The starting design is a 124-residue nanobody that sits against the strands of a single-stranded DNA-binding protein from Treponema.

Target sequence: MNSITLHGKLVSDAQIFLVKTSAGEIPLVTFNAQDDGLPYQKSEPLIIEVHFLKAAASHIFDYLKKDKEIVVSGFLRQKKYETLENPNQERSKYYISAEYVTLCPKYTKMEEAK

Starting nanobody: QVQLVESGGGLVQPGGSLRLSCVASGFDAPGFLITRMGWFRQAPGKEREGLSLITIGLFPTTSYSDSVKGRFTISRDNAKNTVYLQMNSLKPEDTAVYYCVATVLVETREFNYWGQGTQVTVSS

Predicted structure:
């Protein structure tokens, strides 16, 4: 059992799919999140795939654009996949199975004064 | 069960065009999600080469290998579970068997399904 919280930004625009279940269709939103770490940390940026499989995902999808600042809360999971170049080779990668994706507020200057 | 069927291959002269189609079936079952589709080719005695991919979401994105960029165009018919490869300005080196591929997510695993392939021959 684990728990993860990541504060970061989208690397690119999110994608949305409709997953069929026995009870109907559920939206799945996917994106890569980048966590640069704290300014005094000497580490490479963390880039990790996020899967947000909930009805609420469709409500926030339009805001999930490249560079959008977010907080993801969920569980670290591992998926197995084959590469397209080497189909005989099974590989693994980590992703966040998100329970919550929170949109961070954007600082906005008072541009109406123009 | 996922099935991919290619069509549209054949013999064409250099500089000609062909349009390949790939029809995907068996995706209606719960728990199967196609996340992307694309095209590969394999010429005799060569390694299989990736050509183009398209994501199968509501807002698809495309990618191309350098060898076909500007000559080949991938597209999708959302209503028919079909992807196309428009091949223009064909050259003899484009002669190969062309395969459709689909990446399918099932629970926590991703699988690639391949079609049987369609022959494309560019020769005068």
């Amino acid at each position: 059992m684990n728990s993860i919280t990541l504060h970061g930004k989208l690397v690119s625009d999110a994608q949305i799919f409709l997953v069929k279940t026995s009870a109907g269709e559920i939206p799945l939103v996917t994106f890569n999140a980048q966590d640069d770490g704290l300014p005094y940390q000497k580490s490479e940026p963390l880039i990790i795939e996020v899967h947000f499989l909930k009805a609420a995902a469709s409500h926030i999808f339009d805001y999930l654009k490249k560079d959008k600042e977010i907080v993801v809360s969920g569980f670290l999971r591992q998926k197995k996949y084959e590469t397209l170049e080497n189909p005989n080779q099974e590989r693994s990668k980590y992703y966040i199975s998100a329970e919550y994706v929170t949109l961070c507020p954007k600082y906005t200057k008072m541009e109406e004064a123009k | 069960q996922v099935q991919l069927v290619e069509s549209g291959g054949g013999l064409v002269q250099p500089g000609g065009s062909l349009r390949l189609s790939c029809v995907a079936s068996g995706f209606d079952a719960p728990g199967f999600l196609i996340t992307r589709m694309g095209w590969f080719r394999q010429a005799p005695g060569k390694e299989r080469e990736g050509l183009s991919l398209i994501t199968i979401g509501l807002f698809p994105t495309t990618s191309y290998s350098d060898s076909v960029k500007g000559r080949f165009t991938i597209s999708r018919d959302n209503a028919k579970n079909t992807v196309y490869l428009q091949m223009n300005s064909l050259k003899p080196e484009d002669t190969a068997v062309y395969y459709c591929v689909a990446t399918v997510l099932v629970e926590t695993r991703e699988f690639n399904y391949w079609g049987q392939g369609t022959q494309v021959t560019v020769s005068s």

All structures and binding effects here are computed, and none has been tested experimentally. Numbering runs sequentially along each chain, without an antibody scheme, and every swap is in the binder.

The binder's CDR1 and CDR2 loops meet the target strand from Gln15 to Thr21, with binder Gly31 and Leu58 making backbone hydrogen bonds to it. CDR3 follows a second target strand around Lys80, while several binder side chains gather around target Leu84.

Does binding survive Gly57Ile intact, given that this CDR2 glycine only grazes target Ile16 and Phe17? No, it is predicted to weaken sharply. The binder has no reliable modeled placement, so new contacts cannot be read. A branched side chain may not fit this close to the strand.

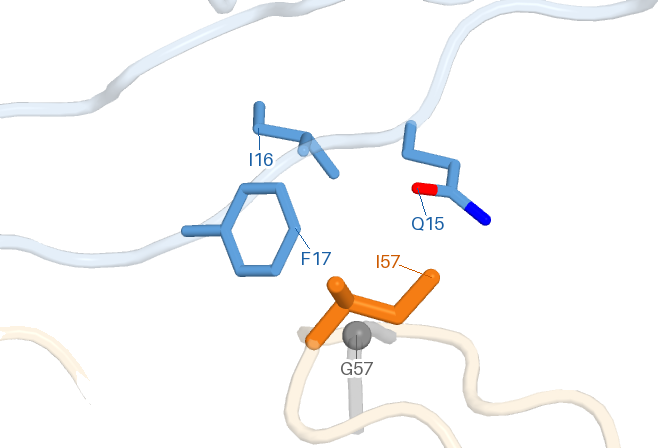
Gly57Ile is shown with the old residue in gray, the new one in orange, and target Gln15, Ile16 and Phe17 in blue. The close-ups each come from a single predicted structure, whose polar contacts are dashed; the text follows the consensus of the predictions, so the two can differ.

Would Gly57Tyr, replacing the same lightly touching glycine, make the binder stick better? No, predicted binding is far worse than for the start. Again no dependable arrangement emerges, and lack of room for the ring is a plausible cause.

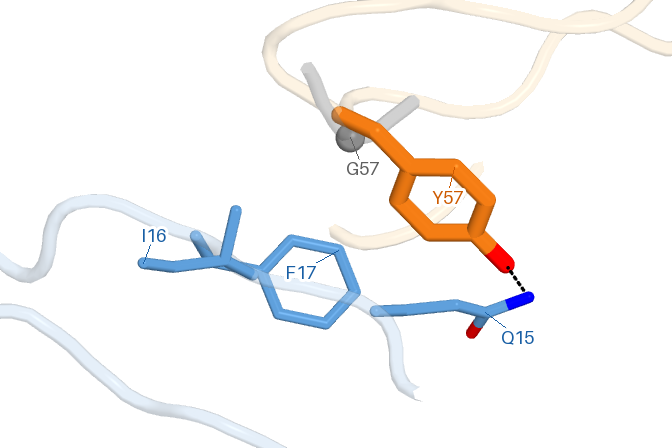
Gly57Tyr is shown beside target Gln15, Ile16 and Phe17.

Binder Phe111, in CDR3, has no consistent contact with the target. Is Phe111Arg positive, negative or null for affinity? Positive, the prediction says. Arginine rests against target Glu82 and forms salt bridges with it and target Glu90, so the gain probably comes from bringing positive charge to an acidic patch. This variant becomes the best design so far.

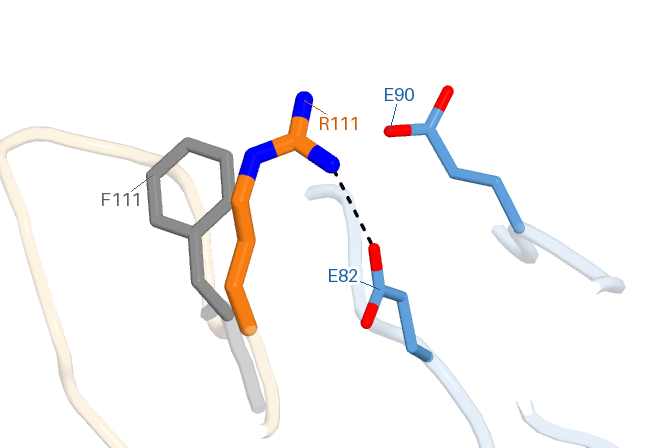
Phe111Arg is shown with target Glu82 and Glu90.

Consider Gly57Ser, at the glycine that brushes target Ile16 and Phe17. Does it raise, lower or preserve binding? It raises predicted binding, and the swap is carried forward. Serine hydrogen-bonds to target Gln15 and lies against target Phe17. It seems small enough to fit while offering a useful hydroxyl.

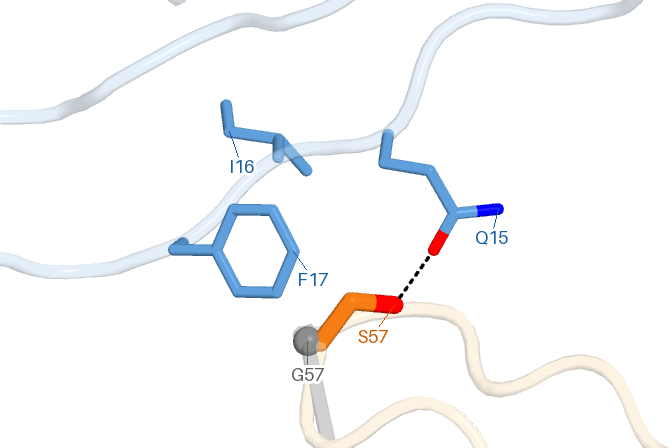
Gly57Ser is shown beside target Gln15, Ile16 and Phe17.

Binder Thr108, in CDR3, pairs its backbone with that of target Lys80. What happens to binding with Thr108Asp? It is predicted to improve, and the swap is kept. Aspartate retains the backbone bond, adds a salt bridge to target Arg77 and a hydrogen bond to target Tyr95, and nestles against the target's Gln78, Lys79 and Tyr95. A short acid appears well matched to this basic, polar surface.

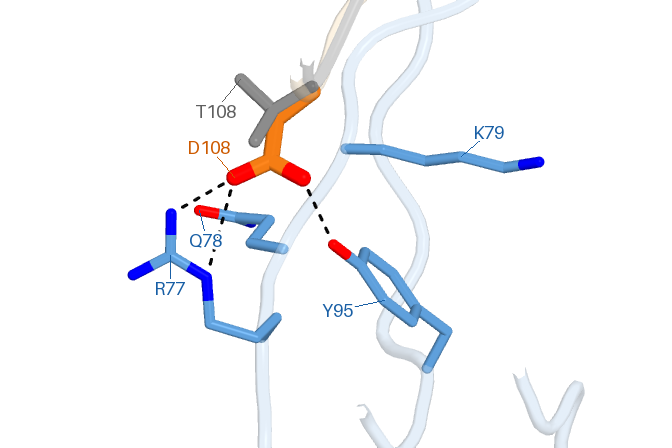
Thr108Asp is shown with target Arg77, Gln78, Lys79 and Tyr95.

Binder Arg109 leans on target Lys80 and forms a salt bridge with target Glu90. Does binding survive Arg109Ser intact? Yes, computed binding is about the same. Serine loses the bridge and hardly reaches Lys80, suggesting that those contacts bring little net benefit. The best design so far keeps arginine.

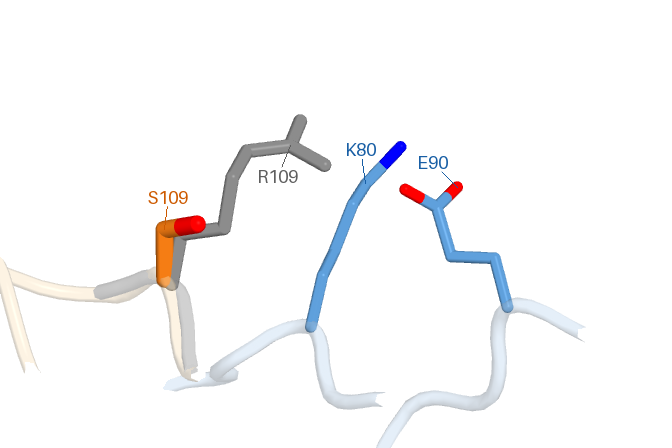
Arg109Ser is shown with target Lys80 and Glu90.

Binder Phe59, in CDR2, touches target Ile16 and also Phe61 on a target helix. Does Phe59Ser make the binder stick better? No, predicted binding stays roughly where it was, and the swap is not kept. Serine still touches Phe61, while binder Ser57 gains a hydrogen bond to the target's Ile16 backbone and binder Glu110 settles against target Lys79. These gains may offset the missing ring.

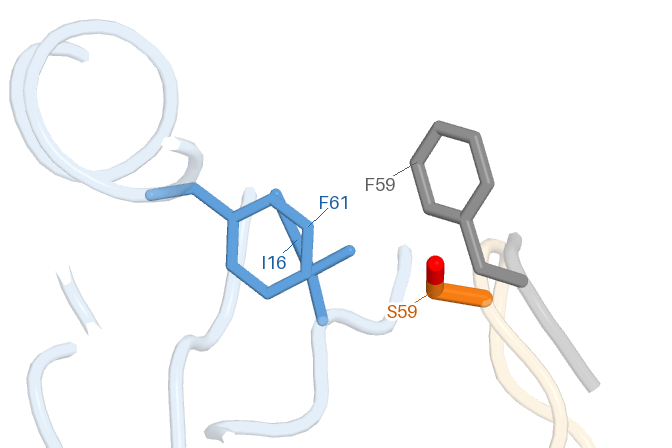
Phe59Ser is shown with target Ile16 and Phe61.

In CDR3, binder Glu110 forms a salt bridge with target Lys79, rests on target Tyr81 and pairs with the target backbone at Lys80 and Glu82, but lies near the like charge of target Glu49. How does Glu110Ile rate for affinity: positive, negative or null? Strongly negative, by prediction. Isoleucine keeps the backbone bonds and touches Lys79 and Tyr81, but the salt bridge goes, and binder Arg36, Asp108 and Arg111 lose packing contacts. The charge pair likely matters more than any relief from repulsion.

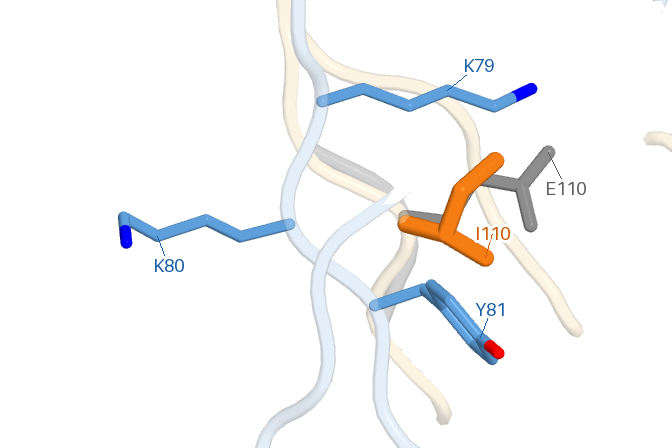
Glu110Ile is shown with target Lys79, Lys80 and Tyr81.

Consider Asp108Trp, replacing the aspartate that bonds to target Arg77 and Tyr95. Does it raise, lower or preserve binding? It lowers predicted binding, so aspartate stays. Tryptophan lies against target Lys80 and keeps the backbone bond there, but gives up the aspartate's side-chain contacts, and binder Arg36 leaves target Leu84. Bulk seems a poor substitute for matched polar partners.

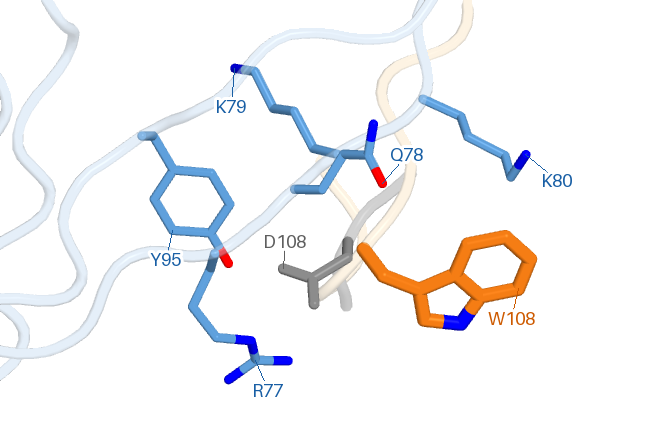
Asp108Trp is shown with target Arg77, Gln78, Lys79, Lys80 and Tyr95.

What happens to binding with Phe59Asn, which removes the ring resting on target Ile16 and Phe61? It improves in the model, making this the best design so far. Asparagine hydrogen-bonds to the target backbone at Ala14 and Ile16, bonds through its own backbone to target Gln15, and contacts Gln15 and Phe61. Binder Glu110 also regains packing against target Lys79. The amide probably helps by satisfying exposed backbone groups, which a phenyl ring cannot do.

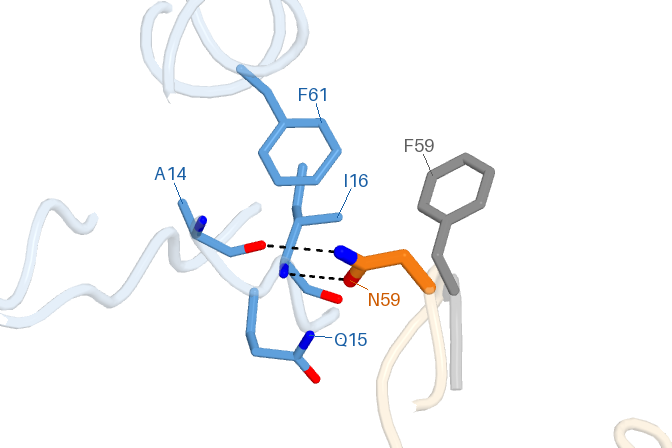
Phe59Asn is shown with target Ala14, Gln15, Ile16 and Phe61.

Does binding survive Glu110Trp intact, when the glutamate pairs its charge with target Lys79 and lies against both it and target Tyr81? No, it is predicted to weaken. Tryptophan touches both residues but cannot form the salt bridge. Binder Asp108 also loses its packing with Lys79 and its backbone bond to target Lys80, and binder Arg36 parts from target Leu84. As with isoleucine, nonpolar contact apparently cannot replace the charge.

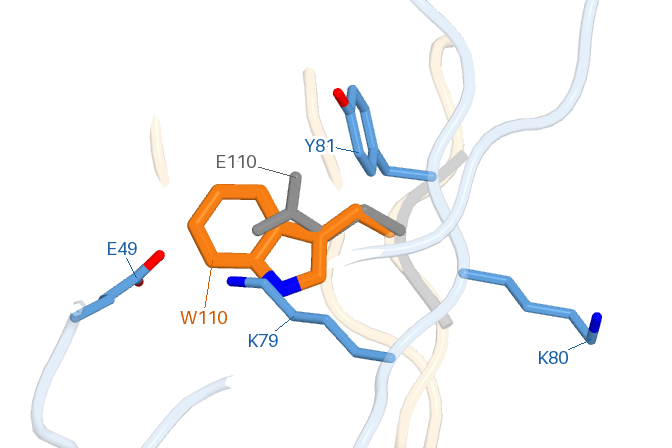
Glu110Trp is shown with target Glu49, Lys79, Lys80 and Tyr81.

Binder Val101, in CDR3, sits against target Leu84. Would Val101Thr make the binder stick better? No, expected binding is about level, and valine stays. Threonine keeps the contact, probably because its branched shape resembles valine's. Binder Asn112 loses a hydrogen bond to the backbone of target Thr83 at no evident cost.

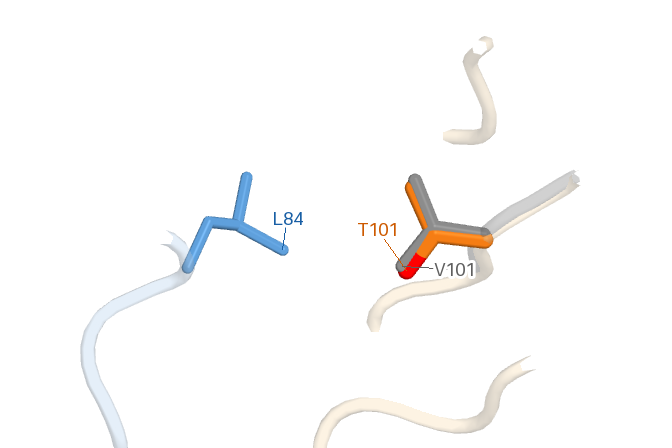
Val101Thr is shown beside target Leu84.

Binder Asn59 hydrogen-bonds with target Ala14, Gln15 and Ile16. Is Asn59Gln positive, negative or null for affinity? Negative, according to the prediction. Glutamine retains only the contact with target Phe61. It carries the same amide, but the extra carbon likely puts that group out of register with the target backbone.

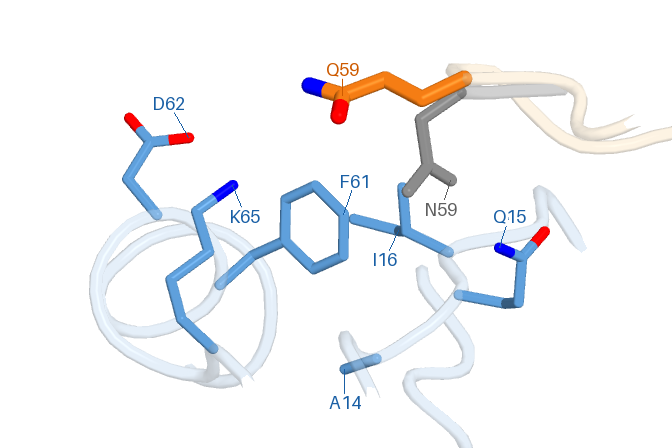
Asn59Gln is shown with target Ala14, Gln15, Ile16, Phe61, Asp62 and Lys65.

Consider Asn59Asp, at the same asparagine bonded to the backbone of target Ala14 and Ile16. Does it raise, lower or preserve binding? It lowers computed binding, so asparagine stays. Aspartate only skims target Gln15 and Phe61, and binder Glu110 loses its packing against target Lys79. Although similar in size, aspartate is charged and lacks the amide's hydrogen-bond donor, which may explain the loss.

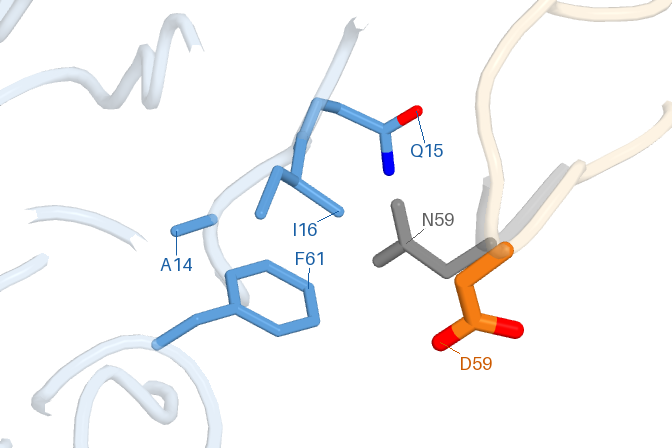
Asn59Asp is shown with target Ala14, Gln15, Ile16 and Phe61.

Binder Ser57 hydrogen-bonds to target Gln15 and fits against it and target Phe17. What happens with Ser57Ile? Predicted binding gets much weaker. Isoleucine touches both residues without the hydrogen bond, while binder Thr55 loses its hold on Gln15 and binder Leu58 loses its backbone bond to target Ile16. The larger side chain seems to push CDR2 away from the strand.

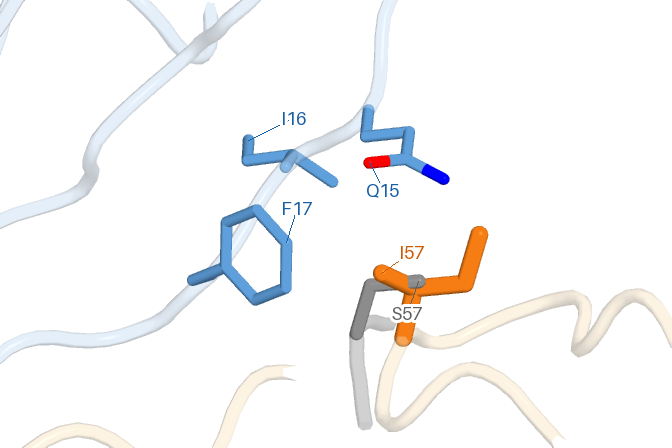
Ser57Ile is shown beside target Gln15, Ile16 and Phe17.

Does binding survive Ile56Leu intact, at a CDR2 residue that scarcely reaches target Phe17? Yes, modeled binding is essentially unchanged. Leucine makes the same glancing contact, so neither side chain appears to contribute much to the interface. The best design so far retains isoleucine.

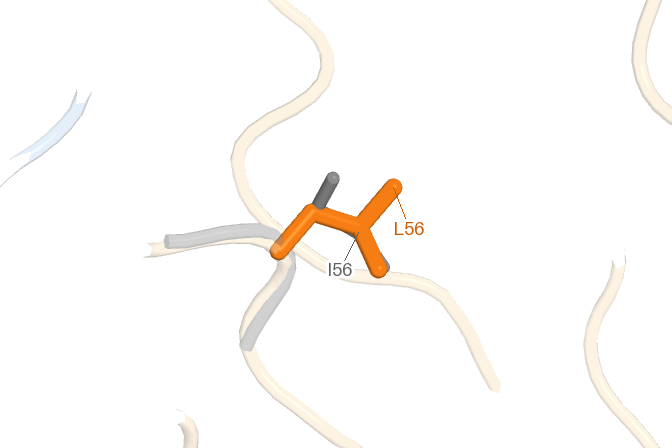
Ile56Leu is shown with no target residue close enough to be drawn.

Binder Leu58 pairs its backbone with target Ile16 and rests against it and target Leu18. Does Leu58Tyr make the binder stick better? No, predicted binding is worse, and leucine stays. Tyrosine makes the same local contacts, although binder Arg109 loses its packing against target Lys80. The contacts do not clearly explain the decline.

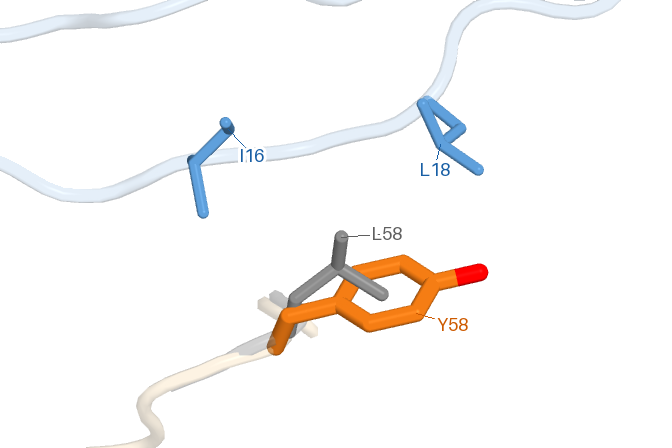
Leu58Tyr is shown with target Ile16 and Leu18.

How does Ser57Gly, which removes the serine side chain touching target Gln15 and Phe17, rate for affinity: positive, negative or null? Negative, in the model. Glycine loses the hydrogen bond to Gln15 and only grazes target Ile16 and Phe17, and a new contact between binder Trp114 and target Pro87 does not make up the difference. Smallness alone seems insufficient here, and serine stays.

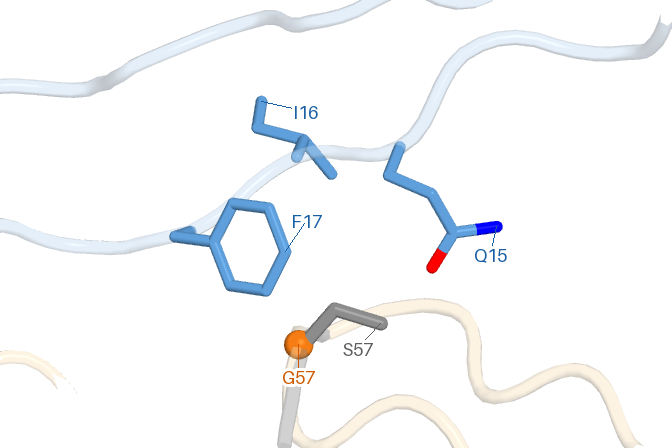
Ser57Gly is shown beside target Gln15, Ile16 and Phe17.

The best design overall combines Gly57Ser, Phe59Asn, Thr108Asp and Phe111Arg. It ranks far above the start in predicted binding, and its interface is modeled with confidence.

Its sequence is: QVQLVESGGGLVQPGGSLRLSCVASGFDAPGFLITRMGWFRQAPGKEREGLSLITISLNPTTSYSDSVKGRFTISRDNAKNTVYLQMNSLKPEDTAVYYCVATVLVEDRERNYWGQGTQVTVSS

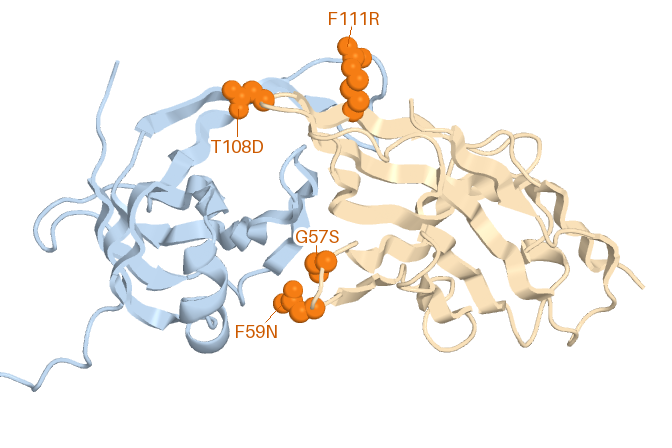
The whole final complex is shown with the target in pale blue, the binder in pale orange, and side chains that differ from the start as orange spheres.

Against this target, the predictions favor backbone pairing with both strands, supported by closely fitted polar side chains. Along target Ala14 to Phe17, binder position 57 does best with a small hydrogen-bonding serine, and position 59 with asparagine, whose length and donor group both seem to matter. Between them, leucine is preferred to tyrosine.

Along the other strand, the predictions favor complementary charges: binder Asp108 for target Arg77 and Tyr95, and binder Glu110 for target Lys79. Arginine is also favored at binder position 111, although its salt bridges to target Glu82 and Glu90 are not steady contacts in the final model, leaving its role less certain. Target Leu84 remains surrounded by binder Arg36, Phe40, Leu53, Val101, Asn112 and Trp114, a cluster these variants hardly probe.

The swaps tried at binder positions 56, 101 and 109 make little predicted difference. What the predictions warn against is bulk at binder position 57, glutamine or aspartate in place of Asn59, and trading the binder's acids at 108 and 110 for hydrophobic side chains.